The binder covered a patch of small ribosomal subunit protein uS17 that included a strand rich in small and branched hydrophobic residues, a neighbouring acidic loop and part of the N-terminal segment.

Target sequence: MTDKIRTLQGRVISDKMDKSITVAIERKVKHPIYGKIIKRTTKLHVHDENNECKAGDLVEIRECRPLSKTKSWTLVAVVEKA

Starting nanobody: QVQLVESGGGSVQAGGSLRLSCAASGYTSSINAMGWFRQAPGKEREGVAALLRYNGRAYYADSVKGRFTVSLDNAKNTVYLQMNSLKPEDTALYYCAAKKRASLNLQRPSYVDYWGQGTQVTVSA

Predicted complex (target, then binder):
């Protein structure tokens, strides 16, 4: 029923590039063979237009139209600062 | 330029409710996020609640979740803060905030573009 844009939460691991951050997204998934819960981490390049984020921040991000070949995510909120 | 005018502050007993209003005027088409910060004497200004104009998605400080509700009337360019179950710890000067960028940062007030003058909220035990 919902048509809301999905957001993800993750930790900023790099804020060294202008208007860009790298965010680590951690998920717990069930192992397809053994059934155990395992952790998977994905790193995403995220647009931060105003350079608001610092490494270590917990942020919320959303998918957006591609801003570059590697950047199709943008900042929604800084949830916790480092 | 944008002007923000708060109203609705006052004194109330613990457990009570207040509703703050903030009317924006001027070049309001430039505003994409609005919200509320507060500052108690001797403390840093902290984010309370904010929302994004384009979809109404709201964010709250942990200390106010479940008690406060932020809302926006786009036709009136007015943001509201409904404060329920007030505690003495909520006593502060409450500032309306507005931002050109459509991202929320309750953790870092330095990225707010426009501030109101503030309205006092006092909660007695």
């Amino acid at each position: 029923m919902t048509d809301k844009i999905r957001t993800l939460q993750g930790r900023v691991i790099s804020d060294k590039m202008d208007k860009s951050i790298t965010v680590a997204i951690e998920r717990k998934v069930k192992h397809p063979i053994y059934g155990k819960i395992i952790k998977r981490t994905t790193k995403l390049h995220v647009h931060d237009e105003n350079n608001e984020c610092k490494a270590g921040d917990l942020v919320e991000i959303r998918e957006c139209r591609p801003l570059s070949k590697t950047k199709s995510w943008t900042l929604v909120a800084v949830v916790e600062k480092a | 330029q944008v002007q923000l005018v708060e109203s609705g502050g006052g004194s109330v007993q613990a457990g009570g409710s207040l509703r703050l209003s903030c009317a924006a005027s001027g070049y309001t088409s430039s505003i994409n996020a609005m919200g509320w910060f507060r500052q108690a004497p001797g403390k840093e200004r902290e984010g309370v609640a904010a929302l994004l104009r384009y979809n109404g998605r709201a964010y709250y400080a942990d200390s106010v979740k479940g008690r406060f509700t932020v809302s926006l009337d786009n036709a009136k360019n007015t943001v509201y803060l409904q404060m329920n179950s007030l505690k003495p710890e909520d006593t502060a000067l409450y500032y309306c905030a507005a931002k050109k960028r459509a991202s929320l940062n309750l953790q870092r007030p330095s990225y707010v573009d426009y501030w109101g003058q503030g309205t006092q909220v006092t909660v007695s035990a």

All structures and binding outcomes here were computed, and none was measured. Numbering runs sequentially along each chain and follows no antibody scheme.

At the start, the binder's CDR3 paired its backbone with target Val76 and Val78 and gathered several side chains around target Glu52. CDR2 reached target Thr7, Glu60 and Arg62. Each mutant introduced swaps into the running best binder.

## Mutant 1: position 57

Arg57 to Phe rendered the binder less potent at binding in the prediction. This CDR2 arginine had hydrogen-bonded to target Thr7 and formed a salt bridge with target Glu60. A phenyl ring can do neither, which may be why the mutant could not be placed reliably.

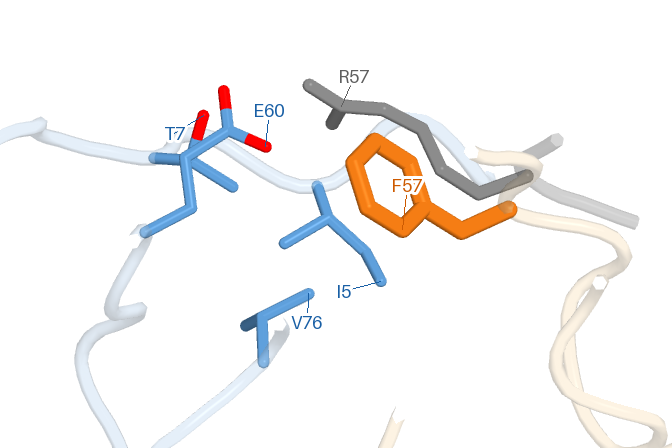
Arg57 to Phe near target Thr7 and Glu60, with the old side chain gray, the new one orange and target residues blue. Dashes in these pictures mark polar contacts in a single prediction; only those that persist from model to model count as bonds in the text.

## Mutant 2: positions 99 and 107

For Lys99 to Gly with Gln107 to Lys, predicted binding was much lower. In CDR3, Lys99 had paired with target Glu52, while Gln107 lay against target Val78, Glu80 and Lys81 and hydrogen-bonded to the Val79 backbone. No dependable pose emerged, and either swap could have been responsible.

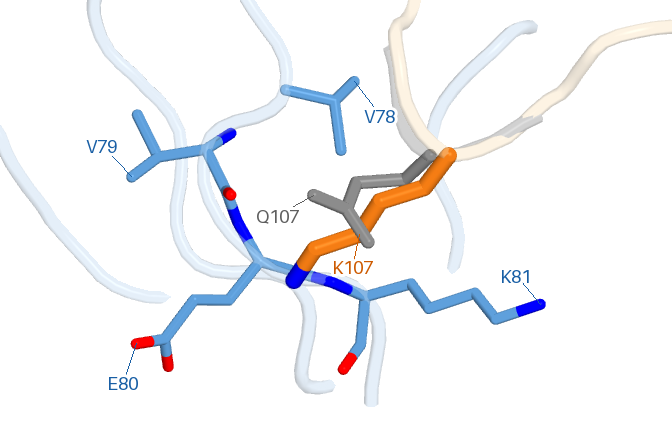
Gln107 to Lys, overlaid on the earlier pose, beside target Val78 through Lys81.

## Mutant 3: positions 59 and 101

With Tyr59 to Phe and Arg101 to Trp, the mutant's computed affinity decreased sharply. Tyr59 in CDR2 had hydrogen-bonded to target Glu60, and Arg101 in CDR3 had rested on target Glu49. The missing hydroxyl or the bulky indole may have hurt, but the new pose was too uncertain to say.

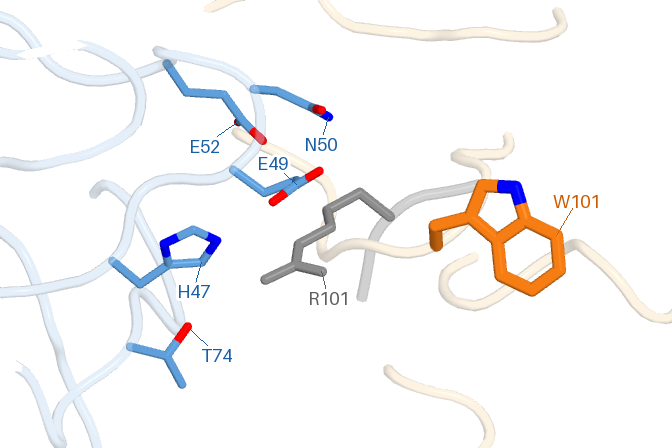
Arg101 to Trp, overlaid on the earlier pose, near target Glu49, Asn50 and Glu52.

## Mutant 4: positions 54 and 106

Making Tyr54 to Asn and Leu106 to Ala left the running best as the far better predicted binder. Tyr54 in CDR2 had hydrogen-bonded to target Arg62, which the shorter asparagine might not reach. Leu106 only grazed target Val78, though it may have supported CDR3's shape. The mutant's placement was unresolved.

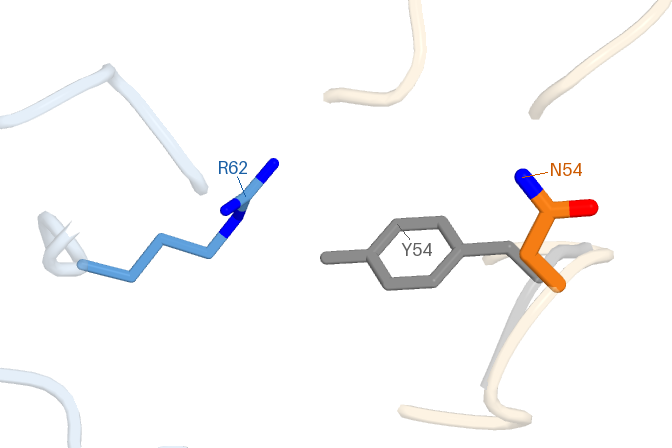
Tyr54 to Asn, overlaid on the earlier pose, beside target Arg62.

## Mutant 5: positions 99 and 101

Following Lys99 to Arg and Arg101 to Leu, modelled affinity increased greatly over the running best, and both swaps were kept. Arg99 retained the salt bridge to target Glu52, while Leu101 touched target Asn50 as well as Glu49. Binder Ser103 gained contact with target Val76, although it and binder Tyr111 each lost a hydrogen bond. Arginine's broad guanidinium group may hold the carboxylate better, but neither swap was tested alone.

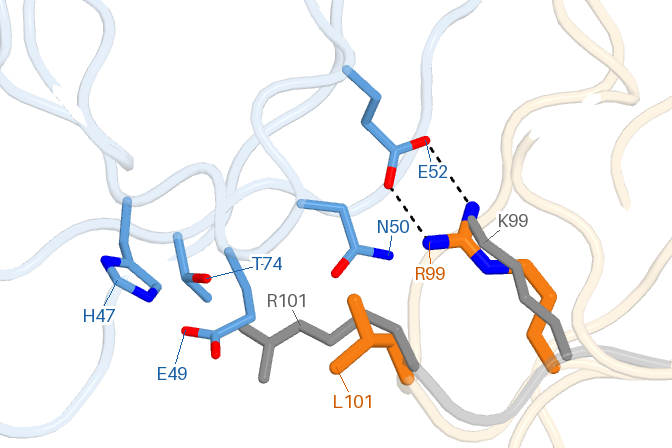
Lys99 to Arg and Arg101 to Leu near target Glu49, Asn50 and Glu52.

## Mutant 6: position 102

The Ala102 to Trp mutant's predicted engagement with the target faded badly. This CDR3 alanine had only brushed target Leu75, and with tryptophan no convincing complex formed. The loop may have no room for a large ring there.

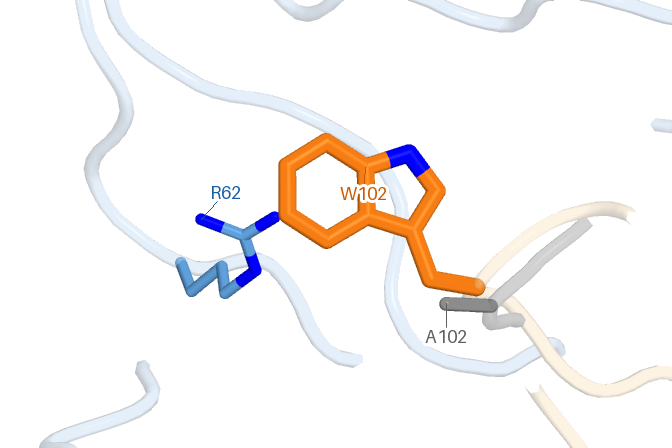
Ala102 to Trp, shown with target Arg62.

## Mutant 7: position 55

Asn55 to Asp made the binder more potent in the prediction and was carried forward. The CDR2 asparagine had lacked a consistent partner. Aspartate lay against target Lys4, bonded to it through the binder's backbone, and hydrogen-bonded to the backbone of target Ile5, as binder Arg57 now did too. A negative charge near that lysine plausibly helped to secure the N-terminal segment.

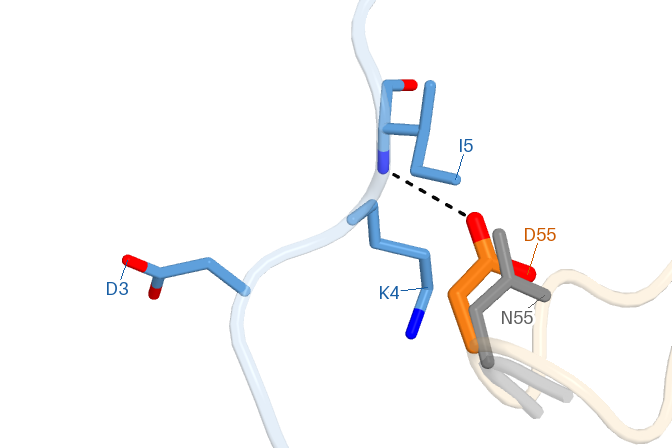
Asn55 to Asp beside target Asp3, Lys4 and Ile5.

## Mutant 8: position 59

For Tyr59 to Val, computed binding was far lower. Tyrosine had hydrogen-bonded to target Glu60 and pressed against both Glu60 and Ala77. Valine lacks the reach and the hydroxyl, a likely reason that no trustworthy pose was found.

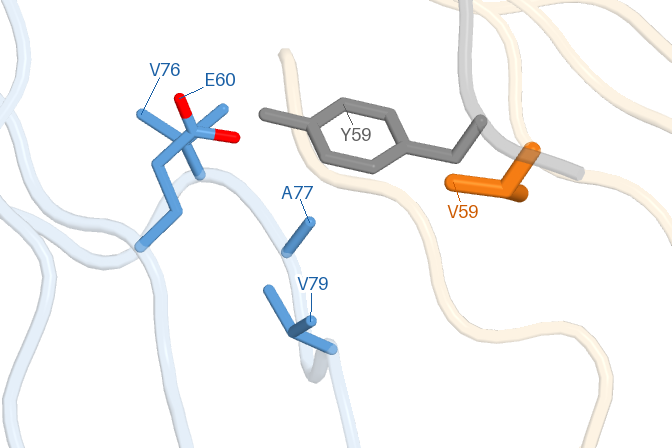
Tyr59 to Val near target Glu60, Val76 and Ala77.

## Mutant 9: positions 103 and 104

With Ser103 to Val and Leu104 to Val, the mutant's predicted affinity increased, making it the running best. In CDR3, Val103 stayed on target Leu75, and Val104 kept the backbone hydrogen bonds to target Val76 and Val78. The contacts do not explain the gain, since position 103 lost target Val76 and binder Leu101 lost target Asn50. Valine's preference for extended backbones may have steadied the strand pairing.

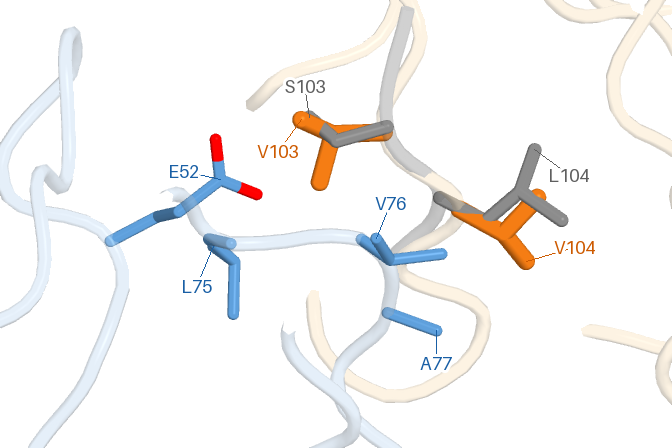
Ser103 to Val and Leu104 to Val along target Leu75, Val76 and Ala77.

## Mutant 10: position 101

With Leu101 to Asp, the running best was roughly matched in predicted binding. Packing against target Glu49 gave way to a hydrogen bond with target Asn50, apparently an even trade. Leucine stayed.

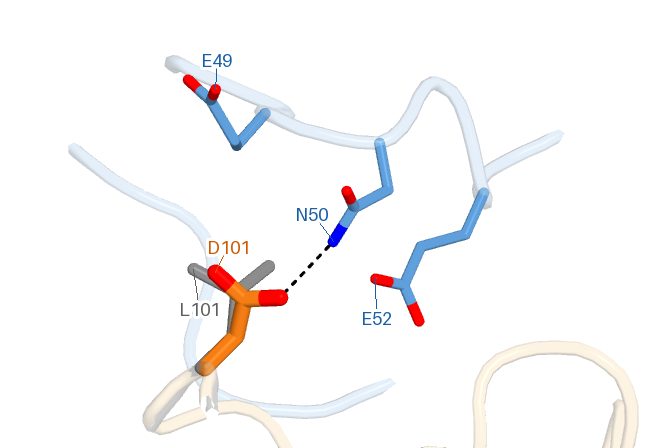
Leu101 to Asp near target Glu49, Asn50 and Glu52.

## Mutant 11: positions 54 and 103

After Tyr54 to Met and Val103 to Trp, modelled affinity fell far below that of the running best. Tyr54 by now rested on target Ile5, and methionine did likewise. Trp103 spread across target Asp48, Glu49, Glu52, Leu75 and Val76, hydrogen-bonding to Glu52. Despite those extra contacts, the indole may have crowded the acidic loop, though a cost from methionine cannot be excluded.

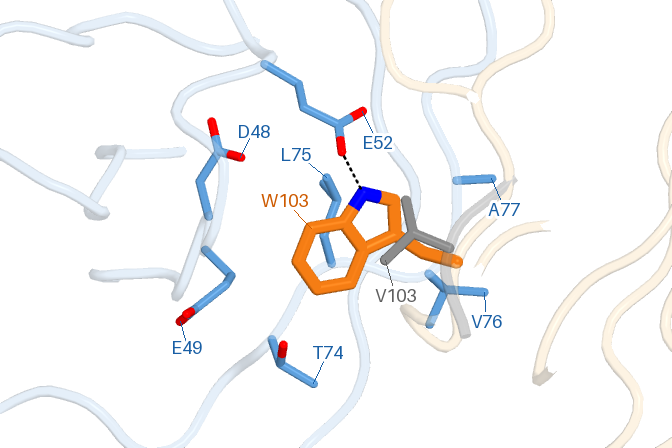
Val103 to Trp among target Asp48, Glu49, Glu52, Leu75 and Val76.

## Mutant 12: positions 57 and 108

With Arg57 to Tyr and Arg108 to Gln, expected engagement with the target weakened. Tyr57 kept the arginine's contact with target Lys4 but lost its bond to the Ile5 backbone. In CDR3, Gln108 still bonded to the backbone of target Glu52, but gave up target Lys54 and the salt bridge to target Asp57. Either lost arginine could account for the decline.

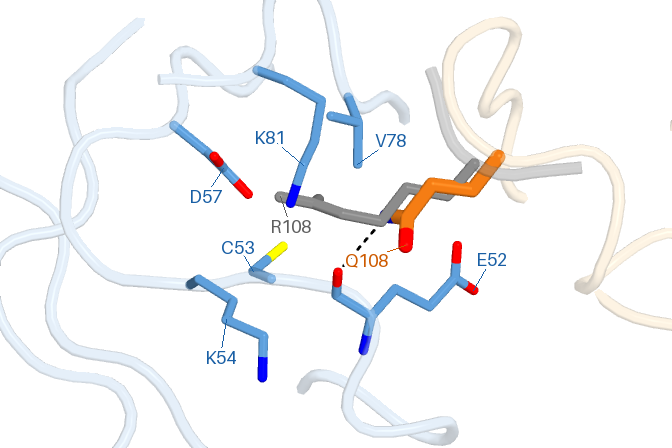
Arg108 to Gln near target Glu52, Lys54, Asp57 and Lys81.

## Mutant 13: positions 55 and 57

Asp55 to Gln with Arg57 to Asp rendered the binder much less potent in the model. Both original residues had held target Lys4 and the Ile5 backbone, and the mutant had no clear docking position. Removing the charge beside Lys4, or placing an acid near target Glu60, could have been costly.

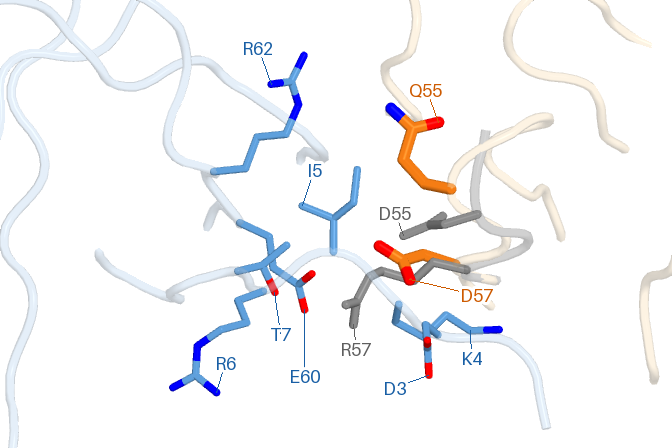
Asp55 to Gln and Arg57 to Asp, overlaid on the earlier pose, near target Lys4, Ile5 and Glu60.

## Mutant 14: positions 101 and 108

For Leu101 to His with Arg108 to Val, predicted binding was lower. Histidine preserved the contact with target Glu49. Valine lost all of the arginine's contacts, including the bridge to target Asp57, and binder Gln107 let go of target Val78 through Glu80. That points toward position 108 without isolating it.

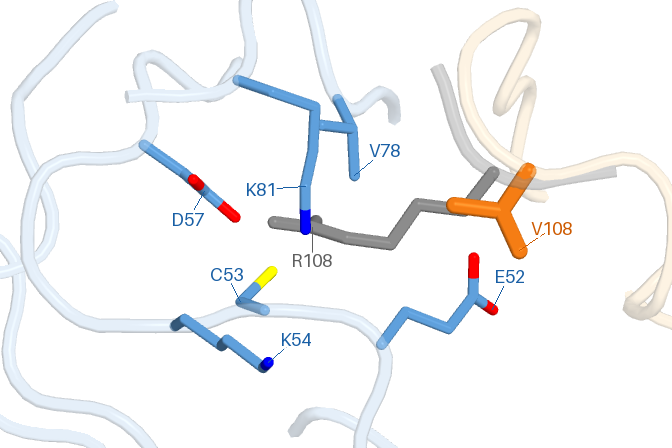
Arg108 to Val near target Glu52, Lys54, Asp57 and Lys81.

## Mutant 15: positions 57 and 59

With Arg57 to Pro and Tyr59 to Arg, the mutant's computed affinity decreased steeply. Arg59 made a salt bridge with target Glu60, but Pro57 hardly reached the target, and binder Tyr54 and Asp55 lost their earlier interactions with the N-terminal segment. Proline may have distorted CDR2 by more than the new bridge could repay.

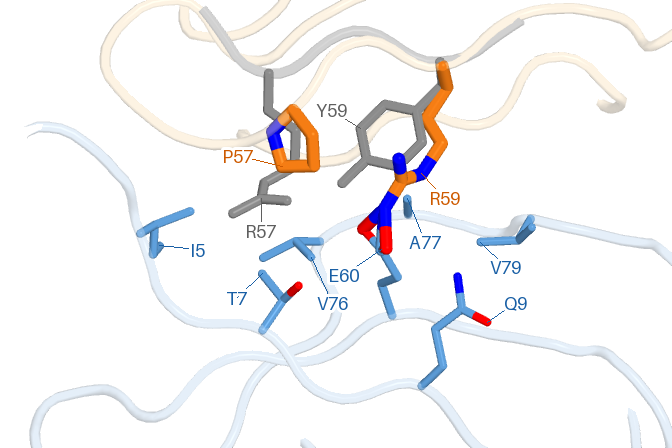
Arg57 to Pro and Tyr59 to Arg near target Ile5, Glu60 and Ala77.

## Mutant 16: positions 105 and 111

Making Asn105 to Gly and Tyr111 to Val left the running best far ahead in predicted binding. In CDR3, Asn105 had hydrogen-bonded to target Glu52 and touched target Val78, while Tyr111 covered target Asn50 and Glu52. The smaller replacements gave no reliable pose, perhaps because they loosened the hold on the acidic loop.

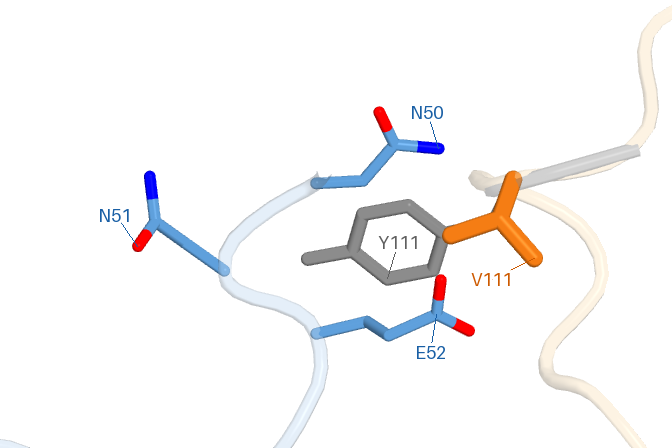
Tyr111 to Val, overlaid on the earlier pose, beside target Asn50, Asn51 and Glu52.

## Mutant 17: positions 55 and 99

Following Asp55 to Asn and Arg99 to Gly, predicted affinity dropped heavily against the running best. Neither new residue held a lasting contact, so the links from position 55 to target Lys4 and Ile5 vanished along with the bridge to target Glu52. Binder Arg57 left the N-terminal segment and returned to target Glu60.

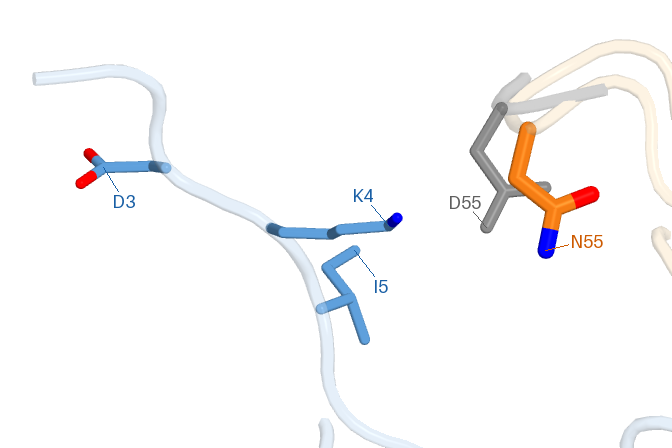
Asp55 to Asn beside target Asp3, Lys4 and Ile5.

## Mutant 18: position 99

With Arg99 to Gly alone, modelled engagement also faded severely. The salt bridge to target Glu52 disappeared, and binder Tyr111 slipped off target Asn50. This swap was therefore enough for a large predicted loss, probably through the missing charge pair and perhaps through added loop flexibility.

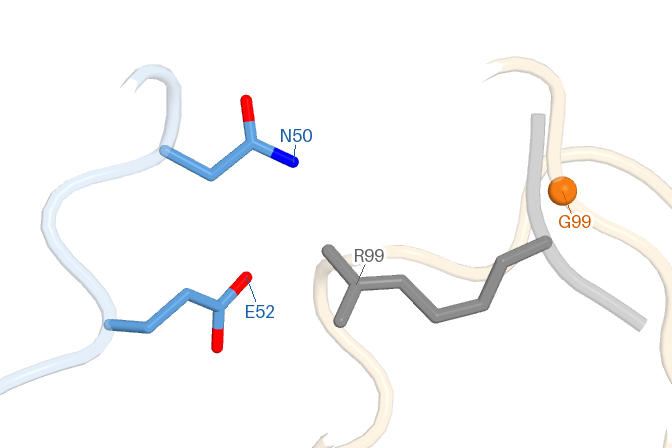
Arg99 to Gly near target Asn50 and Glu52.

## The final design and what the target wants

The overall best was mutant 9, predicted to bind far better than the start. It carried Asn55 to Asp, Lys99 to Arg, Arg101 to Leu, Ser103 to Val and Leu104 to Val.

Final sequence: QVQLVESGGGSVQAGGSLRLSCAASGYTSSINAMGWFRQAPGKEREGVAALLRYDGRAYYADSVKGRFTVSLDNAKNTVYLQMNSLKPEDTALYYCAARKLAVVNLQRPSYVDYWGQGTQVTVSA

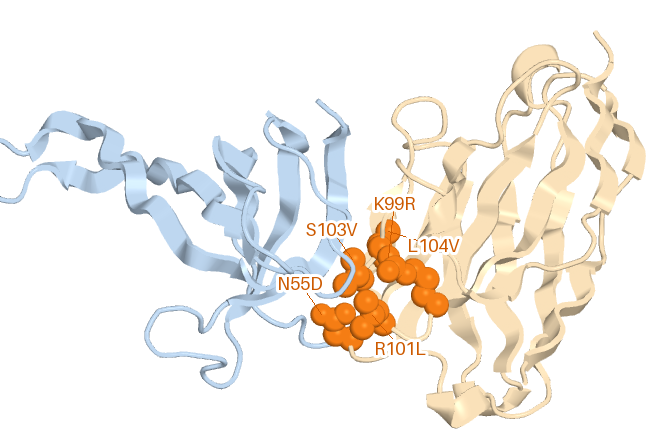
The final complex, with the target pale blue, the binder pale orange and side chains that differ from the start as orange spheres.

In CDR3, the predictions favored surrounding target Glu52 with a positive charge from Arg99, a hydrogen bond from Asn105 and the ring of Tyr111. They also favored compact valines at 103 and 104 along the target's hydrophobic strand, with Gln107 farther along it and Arg108 reaching target Asp57. Position 101 was more permissive, accepting leucine and aspartate about equally.

In CDR2, they favored an acidic Asp55 and a long, hydrogen-bonding Arg57 against target Lys4 and Ile5, with Tyr54 alongside and Tyr59 bonded to target Glu60. They argued against glycine at 99, valine at 59 and tryptophan at 102. On the weaker evidence of paired swaps, they also discouraged a bulky ring at 103, proline or an acid at 57, and giving up the arginine at 108.